# Tuning a nanobody against a tetratricopeptide repeat protein

The target is a tetratricopeptide repeat protein from *Streptomyces lunaelactis*.

Target sequence: MCEQRLGKEDGTTVLATGNLAGSLFGLGEYRTALTLYQDMHRRRRRASGENSLVTLHAEANIAITLHKLGDYEEARAINADLLPRFERAAGKDHSGTTLTRSRLVMNLRALGRDEEADEVHGGIPRF

Starting nanobody, numbered sequentially rather than by an antibody scheme: DVQLQASGGGSVQAGGSLRLSCVASQNISRILFMGWYRQVPGSQRERVALITSNRPNLAGSVEGRFTISRDNAKNSIYLQMNNLKPEDSAVYYCRAYSSGDYWGQGTQVTVSS

Co-folded model of the target and the binder:
């Protein structure tokens, strides 16, 4: 298996795992994609730290996948924590920050929490 | 791997209180979320409460009655359950979600009318 032969921390192996996870996600294989995104998150956190942008993006991928699986509150909880961490790391206008805000709104609407979603949409996070 | 030990269940009268504890074998600050779920035999597990580094969230049916909190120094989360009702009777499971999805053994809560 590619991961075993190249080692899990190898840049080629990390890229291949990310491409596979994205392809599985695009095919609707969300549980399998989730397993790969969790592995990527663990590896990025170990290599670059809890608040690096690559780690935050890995957490974002986990939250998106949980949402697709119907785990809306679990996804919301991750995104609510993630939003201020993106803002601190990259600023309010960074694509990671704005996308996380949009995804938090989507979580809240799926949960029927429209008043909270409207507050987040207006740029005032509700944590 | 994360190992979870849940405790604090028991039998109480309606209107009573219980405090559940869950101790994690690793630093819980590295965990994406922890939470409490409950299950009555023959039913699916139901989410009761979640907590991340910042914020608790409670299910609507327990809002105002239950509180979730965490203590990073003790690698623990807690569920304070007040004004208990017979419908709160269930096995309560602690969950940690990080590089994997880990569940504790469960602790029985029984509320009699």
């Amino acid at each position: 298996m590619c991961e075993q032969r190249l080692g899990k921390e190898d840049g080629t192996t990390v890229l291949a795992t990310g491409n596979l996870a994205g392809s599985l996600f695009g095919l609707g294989e969300y549980r399998t994609a989730l397993t790969l995104y969790q592995d990527m998150h663990r590896r990025r956190r170990r290599a670059s730290g809890e608040n690096s942008l690559v780690t935050l993006h890995a957490e974002a991928n986990i939250a998106i996948t949980l949402h697709k699986l119907g785990d809306y509150e679990e996804a919301r909880a991750i995104n609510a924590d993630l939003l201020p961490r993106f803002e601190r790391a990259a600023g309010k206008d960074h694509s990671g920050t704005t996308l996380t805000r949009s995804r938090l709104v989507m979580n809240l609407r799926a949960l029927g929490r429209d008043e909270e979603a409207d507050e987040v949409h207006g740029g005032i996070p509700r944590f | 791997d994360v190992q979870l030990q849940a405790s604090g269940g028991g039998s109480v009268q309606a209107g009573g209180s219980l405090r559940l504890s869950c101790v994690a074998s690793q630093n819980i600050s590295r965990i994406l979320f922890m939470g409490w779920y409950r299950q009555v035999p023959g039913s699916q597990r139901e989410r009761v409460a979640l907590i991340t580094s910042n914020r608790p969230n409670l299910a609507g049916s327990v809002e105002g009655r239950f509180t979730i909190s965490r203590d990073n120094a003790k690698n623990s989360i807690y569920l304070q359950m007040n004004n208990l009702k017979p419908e709160d009777s269930a096995v309560y499971y602690c969950r940690a979600y990080s590089s994997g999805d880990y569940w504790g053994q469960g602790t029985q809560v029984t509320v009699s009318s």

All structures and binding outcomes here are computer predictions, not measurements.

## 1. p.Ser98Gly

The starting nanobody is the first reference, meaning the best design so far. Its CDR3 residue Ser98 makes a backbone hydrogen bond to target Gln38. Glycine is expected to leave binding about the same, so the reference stands. The bond survives, as it needs no side chain.

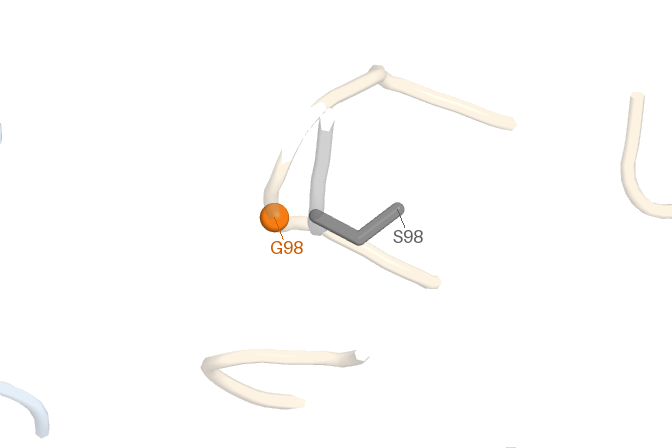
Close-up of p.Ser98Gly, with the old side chain gray and the new one orange; target residues, blue in other close-ups, are too distant to appear. Throughout, dashed lines are the polar contacts of just the one model drawn; the text follows the consensus of the predictions, so the two can differ.

## 2. p.Arg55Val + p.Arg95Leu + p.Asp101Glu

In the binder, Arg55 (CDR2) has no steady partner, Arg95 (CDR3) forms a salt bridge with target Glu74, and Asp101 (CDR3) grazes target Gln38. This candidate is expected to be a far weaker binder and is dropped. It cannot be placed reliably on the target. Losing the salt bridge is a plausible cause, but the substitutions cannot be judged separately.

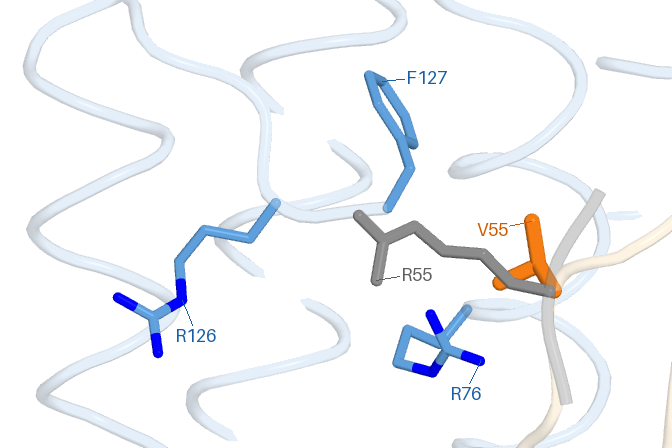
p.Arg55Val overlaid on the reference pose, with target Arg76, Arg126 and Phe127.

## 3. p.Asn57Ser

Binder Asn57, in CDR2, rests against target Glu73. The substitution is expected to help, and this candidate becomes the reference. Ser57 hydrogen-bonds to Glu73, and binder Leu32 gains contact with target Ile78. The short hydroxyl side chain probably meets the carboxylate more easily than the amide does.

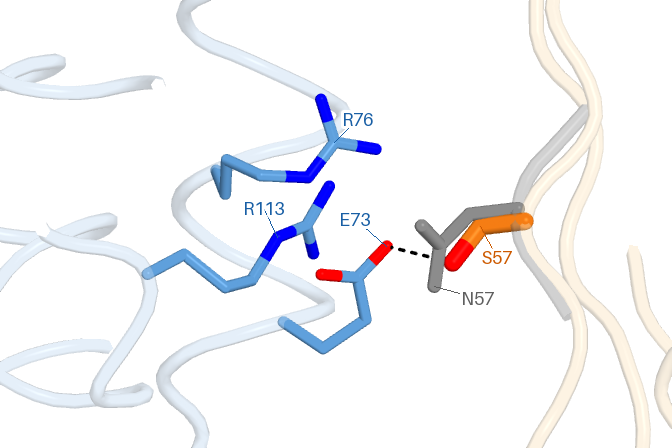
p.Asn57Ser with target Glu73, Arg76 and Arg113.

## 4. p.Phe33Tyr

The ring of binder Phe33, in CDR1, lies against Glu74 and Ile78 on a target helix. Tyrosine is expected to hurt badly and is not kept. No dependable binding pose emerges. The only addition is a hydroxyl, which suggests that the site lacks room for it or cannot satisfy a buried polar group.

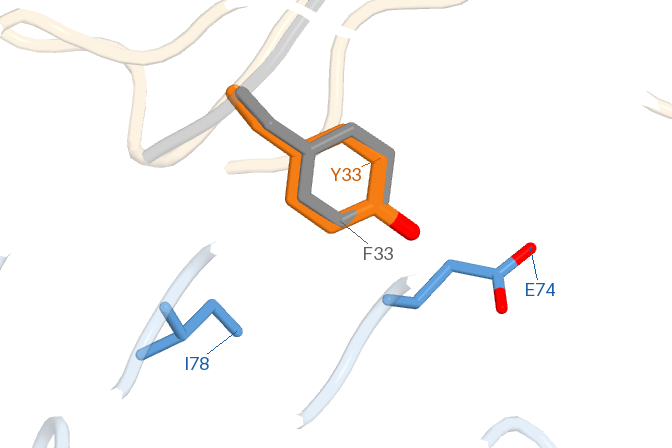
p.Phe33Tyr beside target Glu74 and Ile78.

## 5. p.Phe33Lys + p.Tyr97Phe

Binder Phe33 contacts target Glu74 and Ile78, while Tyr97 in CDR3 hydrogen-bonds to target Gln38 and leans on Ile62 and Leu66. A much weaker binder is expected, and the reference stays. The bound arrangement is uncertain. Given candidate 4, losing the ring at 33 is the likelier cause, though this pair cannot establish that.

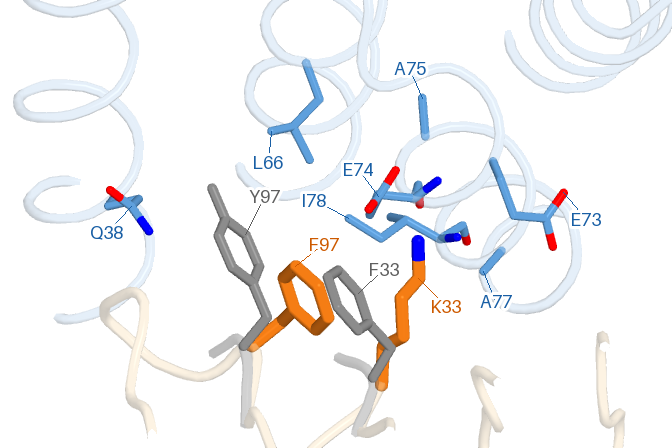
p.Phe33Lys + p.Tyr97Phe overlaid on the reference pose, with target residues including Gln38, Leu66, Glu74 and Ile78.

## 6. p.Ser99Gln

In CDR3, binder Ser99 hydrogen-bonds to target His41 and touches Arg42. Glutamine is expected to hurt, so serine remains. Gln99 keeps the Arg42 contact but loses the bond to His41, perhaps because its longer side chain carries the polar group past the histidine.

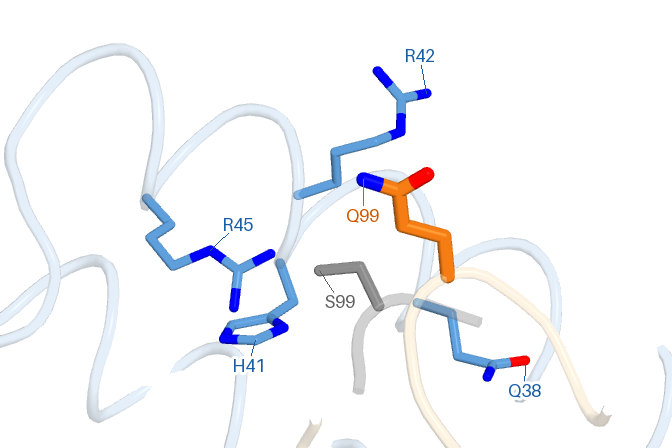
p.Ser99Gln among target Gln38, His41, Arg42 and Arg45.

## 7. p.Ser29Asp + p.Ser53Asn

Binder Ser29 (CDR1) brushes target Glu50, and Ser53 (CDR2) hydrogen-bonds to target Asp81. The pair is expected to be neutral and is not adopted. Asp29 only just reaches target Arg45, Asn53 keeps faint contact with Asp81, and binder Tyr97 trades its hydrogen bond to target Gln38 for packing. The lost bonds may be worth little, or other effects may offset them.

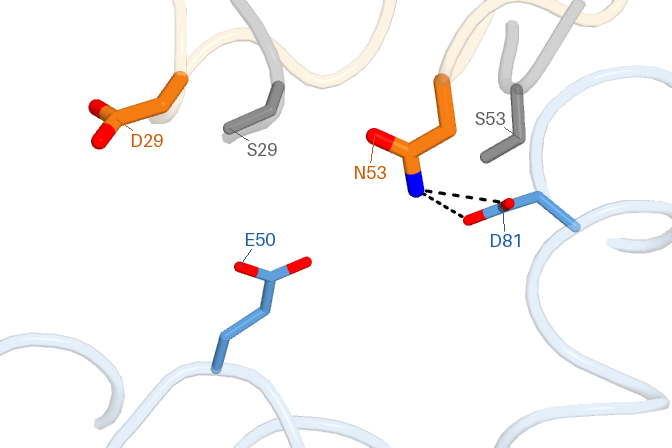
p.Ser29Asp + p.Ser53Asn with target Glu50 and Asp81.

## 8. p.Phe33Val + p.Ser57Arg + p.Arg95His

These binder residues all face one target helix: Phe33 sits against Glu74 and Ile78, Ser57 hydrogen-bonds to Glu73, and Arg95 pairs with Glu74. Together the substitutions are expected to hurt severely, and they are discarded. There is no trustworthy pose to inspect. Removing a ring, a hydroxyl and a salt bridge at once may undo the hold on this helix.

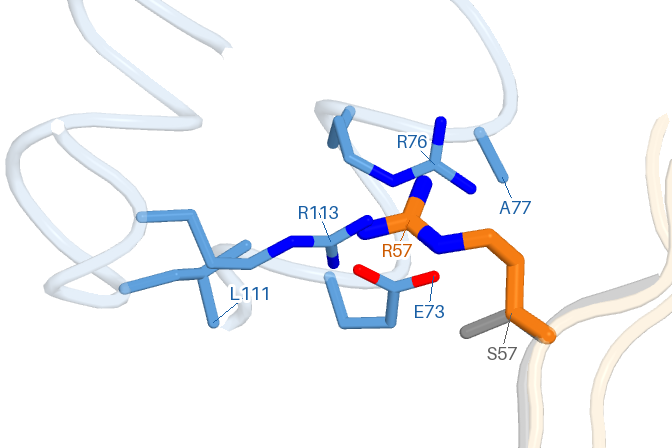
p.Ser57Arg overlaid on the reference pose, with target residues including Glu73, Arg76 and Arg113.

## 9. p.Leu58Tyr

Binder Leu58, in CDR2, makes no consistent contact with the target. Binding is expected to be essentially unchanged, and the reference holds. Tyrosine finds no partner either, so this position probably lies outside the working interface.

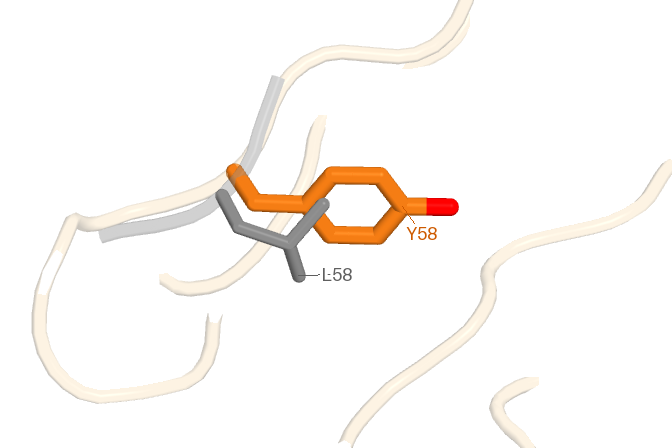
p.Leu58Tyr, with no target residue near enough to draw.

## 10. p.Arg30Lys + p.Leu32Ser + p.Ser98Leu

In the reference, CDR1 residue Arg30 forms a salt bridge with target Glu50, and binder Leu32 nestles among target His41, Glu59, Ile62 and Ile78. Binder Ser98 here only skims target Gln38. The candidate is expected to be a weaker binder and is set aside.

The nanobody shifts: Lys30 and Leu98 have no steady partners, and Ser32 merely grazes target Ala77, Ile78 and Asp81. New contacts, including a salt bridge from binder Arg47 to target Glu74, apparently do not compensate. Losing leucine's hydrophobic bulk may unseat the binder, although that change is not isolated.

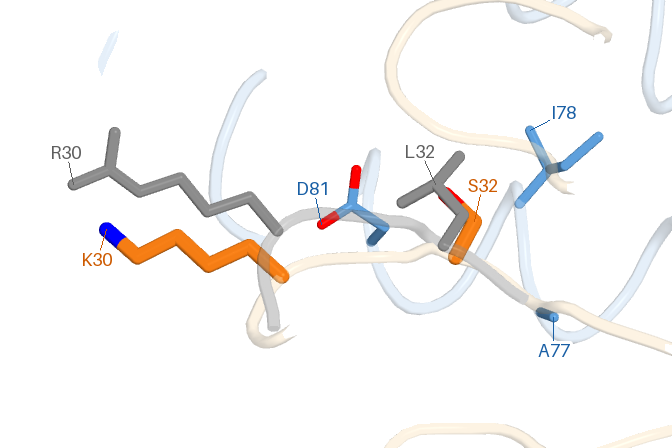
p.Arg30Lys + p.Leu32Ser, with the old binder overlaid on the new pose, beside target Ala77, Ile78 and Asp81.

## 11. p.Ser98Gln

Binder Ser98 has only slight contact with target Gln38. Glutamine is expected to hurt and is not carried forward. It brushes target His41 and Arg45, while binder Leu32 loses target Ile62 and binder Tyr97 loses target Leu66. A larger residue here may loosen nearby hydrophobic packing, which fits the tolerance of glycine in candidate 1.

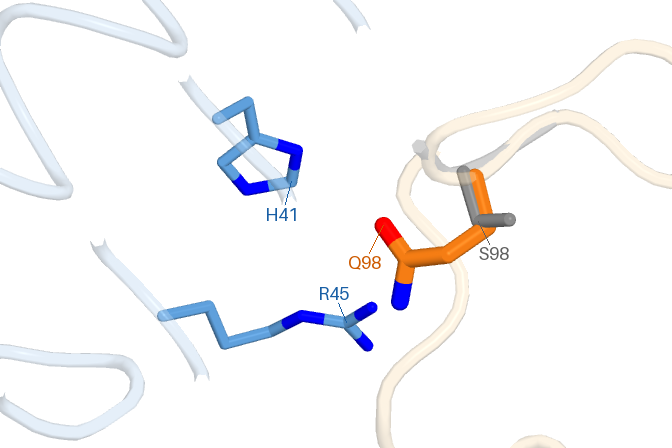
p.Ser98Gln near target His41 and Arg45.

## 12. p.Ser53Lys + p.Tyr97Phe

Binder Ser53 hydrogen-bonds to target Asp81; binder Tyr97 bonds to target Gln38 and contacts Ile62 and Leu66. This candidate is expected to be a stronger binder and takes over as the reference.

Lys53 forms a salt bridge with target Glu50, and binder Asn54 picks up the bond to Asp81. Phe97 settles against target Leu34, Gln38, Ile62 and Leu66, a mostly nonpolar patch that plausibly suits a ring without a hydroxyl. Either substitution, or both, may supply the gain. Phe97's acceptance here also points to Lys33 as the problem in candidate 5.

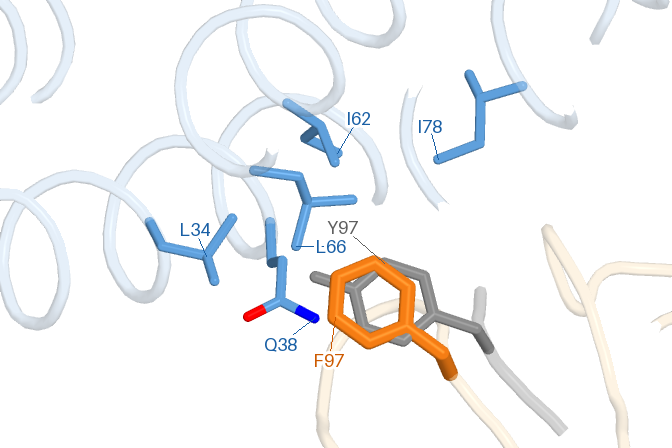
p.Tyr97Phe with target Leu34, Gln38, Ile62, Leu66 and Ile78.

## 13. p.Ser57Glu

Binder Ser57 hydrogen-bonds to target Glu73. With glutamate, the nanobody is expected to be a weaker binder, so serine stays. Glu57 makes a salt bridge with target Arg76 but also brings negative charge close to Glu73. That repulsion and the lost hydrogen bond likely outweigh the new pairing.

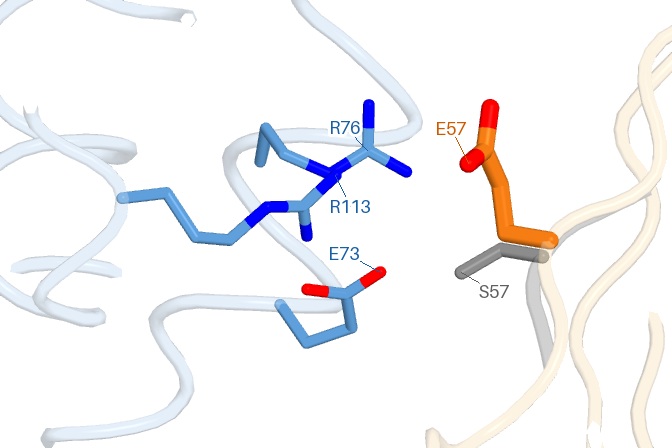
p.Ser57Glu with target Glu73, Arg76 and Arg113.

## 14. p.Arg30Asp

Binder Arg30 now lies against target Arg45, making a backbone hydrogen bond but putting two positive charges together. Aspartate is expected to help, and the candidate becomes the reference. Asp30 stays against Arg45 and forms a salt bridge with it. Turning repulsion into attraction is the probable explanation.

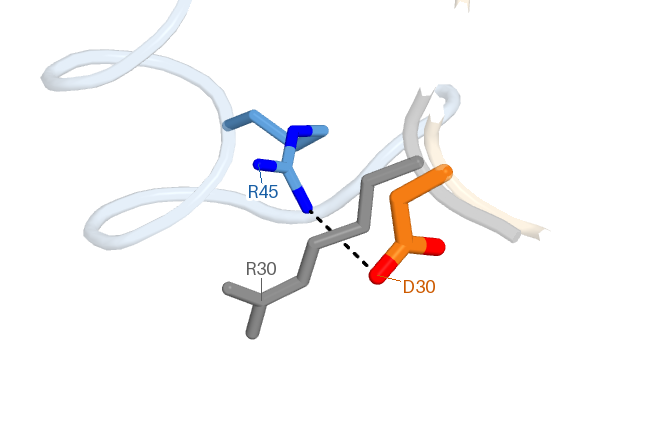
p.Arg30Asp beside target Arg45.

## 15. p.Asn54Arg

In this reference's model, CDR2 residue Asn54 has no stable target partner. The substitution is expected to hurt and is left out. Arg54 makes only glancing contact with target Asp81, with no salt bridge. The contacts do not explain the decline.

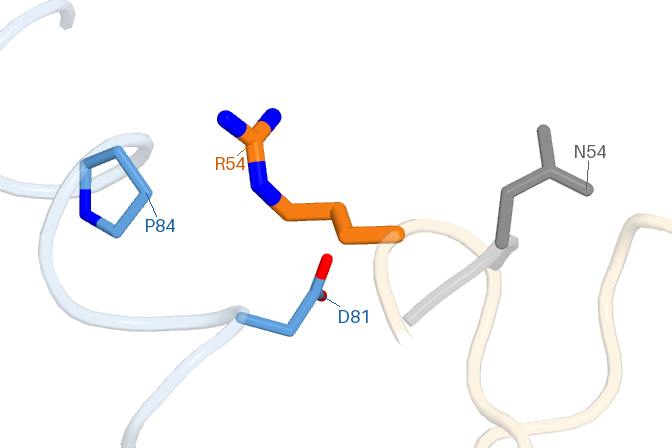
p.Asn54Arg, with the old binder overlaid on the new pose, near target Asp81 and Pro84.

## 16. p.Ser29Asn + p.Ile31Phe + p.Ser98Gly

Binder Ser29 and Ile31, both in CDR1, lack steady contacts, while binder Ser98 bonds through its backbone to target Gln38. The combination is expected to be a stronger binder, and all three substitutions enter the reference.

Asn29 grazes target Arg45, Phe31 finds no lasting partner, and Gly98 retains the backbone bond. Binder Ser99 gains hydrogen bonds to target His41 and the backbone of Arg42. The benefit may therefore be indirect, through loop shape. Glycine alone is neutral in candidate 1, in a different background, so no single substitution can claim the gain.

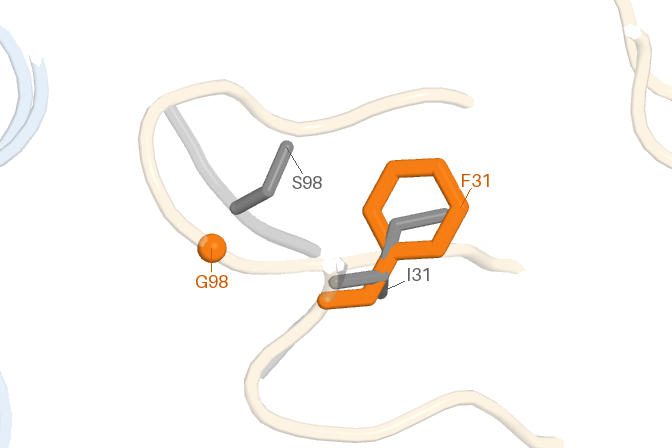
p.Ile31Phe + p.Ser98Gly, with no target residue near enough to draw.

## 17. p.Leu50Phe

Binder Leu50, in CDR2, rests on target Glu73 and Glu74. Phenylalanine is expected to neither help nor hurt, so leucine is retained. The ring also reaches target Ala77, but binder Thr52 loses that contact and binder Leu32 loses target His41 and Ile62. The extra bulk seems simply to redistribute the packing.

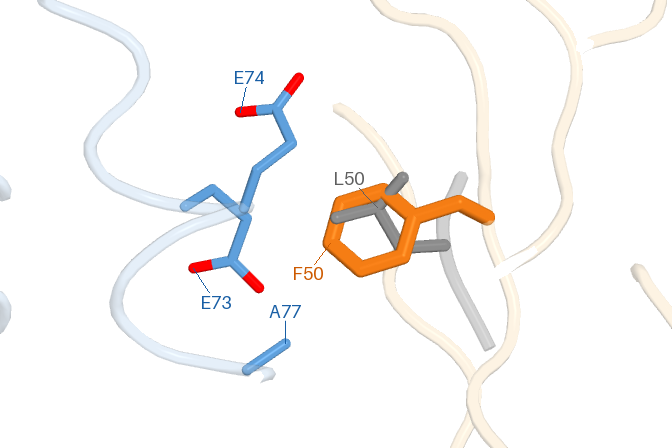
p.Leu50Phe with target Glu73, Glu74 and Ala77.

## 18. p.Asn54Arg

In the current reference, binder Asn54 hydrogen-bonds to target Asp81. Arginine is expected to make little difference, and the reference is unchanged. It replaces the bond with packing against target Asp81 and Pro84, possibly an even trade. Comparison with candidate 15 suggests that its effect depends on the surrounding sequence.

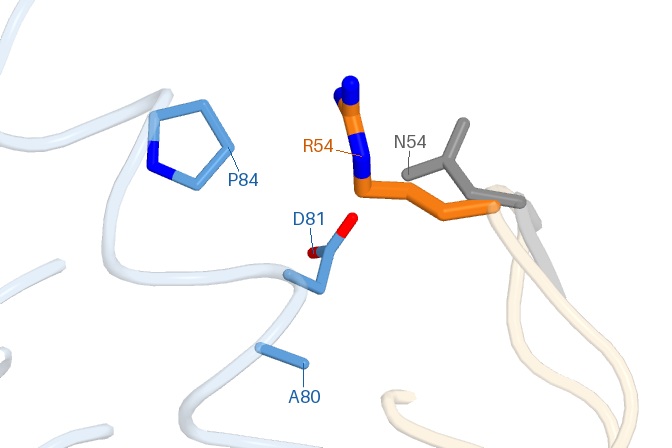
p.Asn54Arg with target Ala80, Asp81 and Pro84.

## The resulting design

Candidate 16 is the best overall and is expected to be a far stronger binder than the starting nanobody. It carries p.Ser29Asn + p.Arg30Asp + p.Ile31Phe + p.Ser53Lys + p.Asn57Ser + p.Tyr97Phe + p.Ser98Gly, and its interface is predicted with confidence.

Final sequence: DVQLQASGGGSVQAGGSLRLSCVASQNINDFLFMGWYRQVPGSQRERVALITKNRPSLAGSVEGRFTISRDNAKNSIYLQMNNLKPEDSAVYYCRAFGSGDYWGQGTQVTVSS

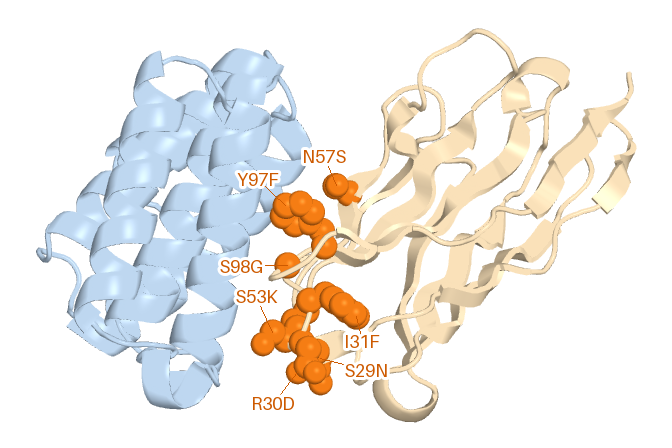
The whole final complex, with the target pale blue, the binder pale orange and side chains that differ from the start as orange spheres.

## What this target wants from a binder

The predictions favor a hydrophobic core of binder Leu32, Phe33 and Phe97, covering target Leu34, Ile62, Leu66 and Ile78. Position 33 looks especially strict, since even tyrosine is expected to hurt greatly.

Around that core, they favor matched charges: binder Asp30 opposite target Arg45 and, with less direct evidence, binder Lys53 opposite target Glu50. Small polar residues suit the hydrogen-bonding sites, with binder Ser57, Ser99 and Asn54 meeting target Glu73, His41 and Asp81 respectively. Binder position 98 does best with glycine or serine, leaving its backbone to reach target Gln38. Binder Tyr37, Arg47, Leu50 and Thr52 add contacts along the target's Glu73 to Ala77 stretch. Binder Arg95 is prudent to keep: its early salt bridge is absent from the final contacts, but both candidates that replace it, alongside other changes, are expected to bind far more weakly.

The predictions argue against replacing Phe33, making position 32 small and polar, lengthening 98 or 99 to glutamine, and placing like charges beside target Arg45 or Glu73.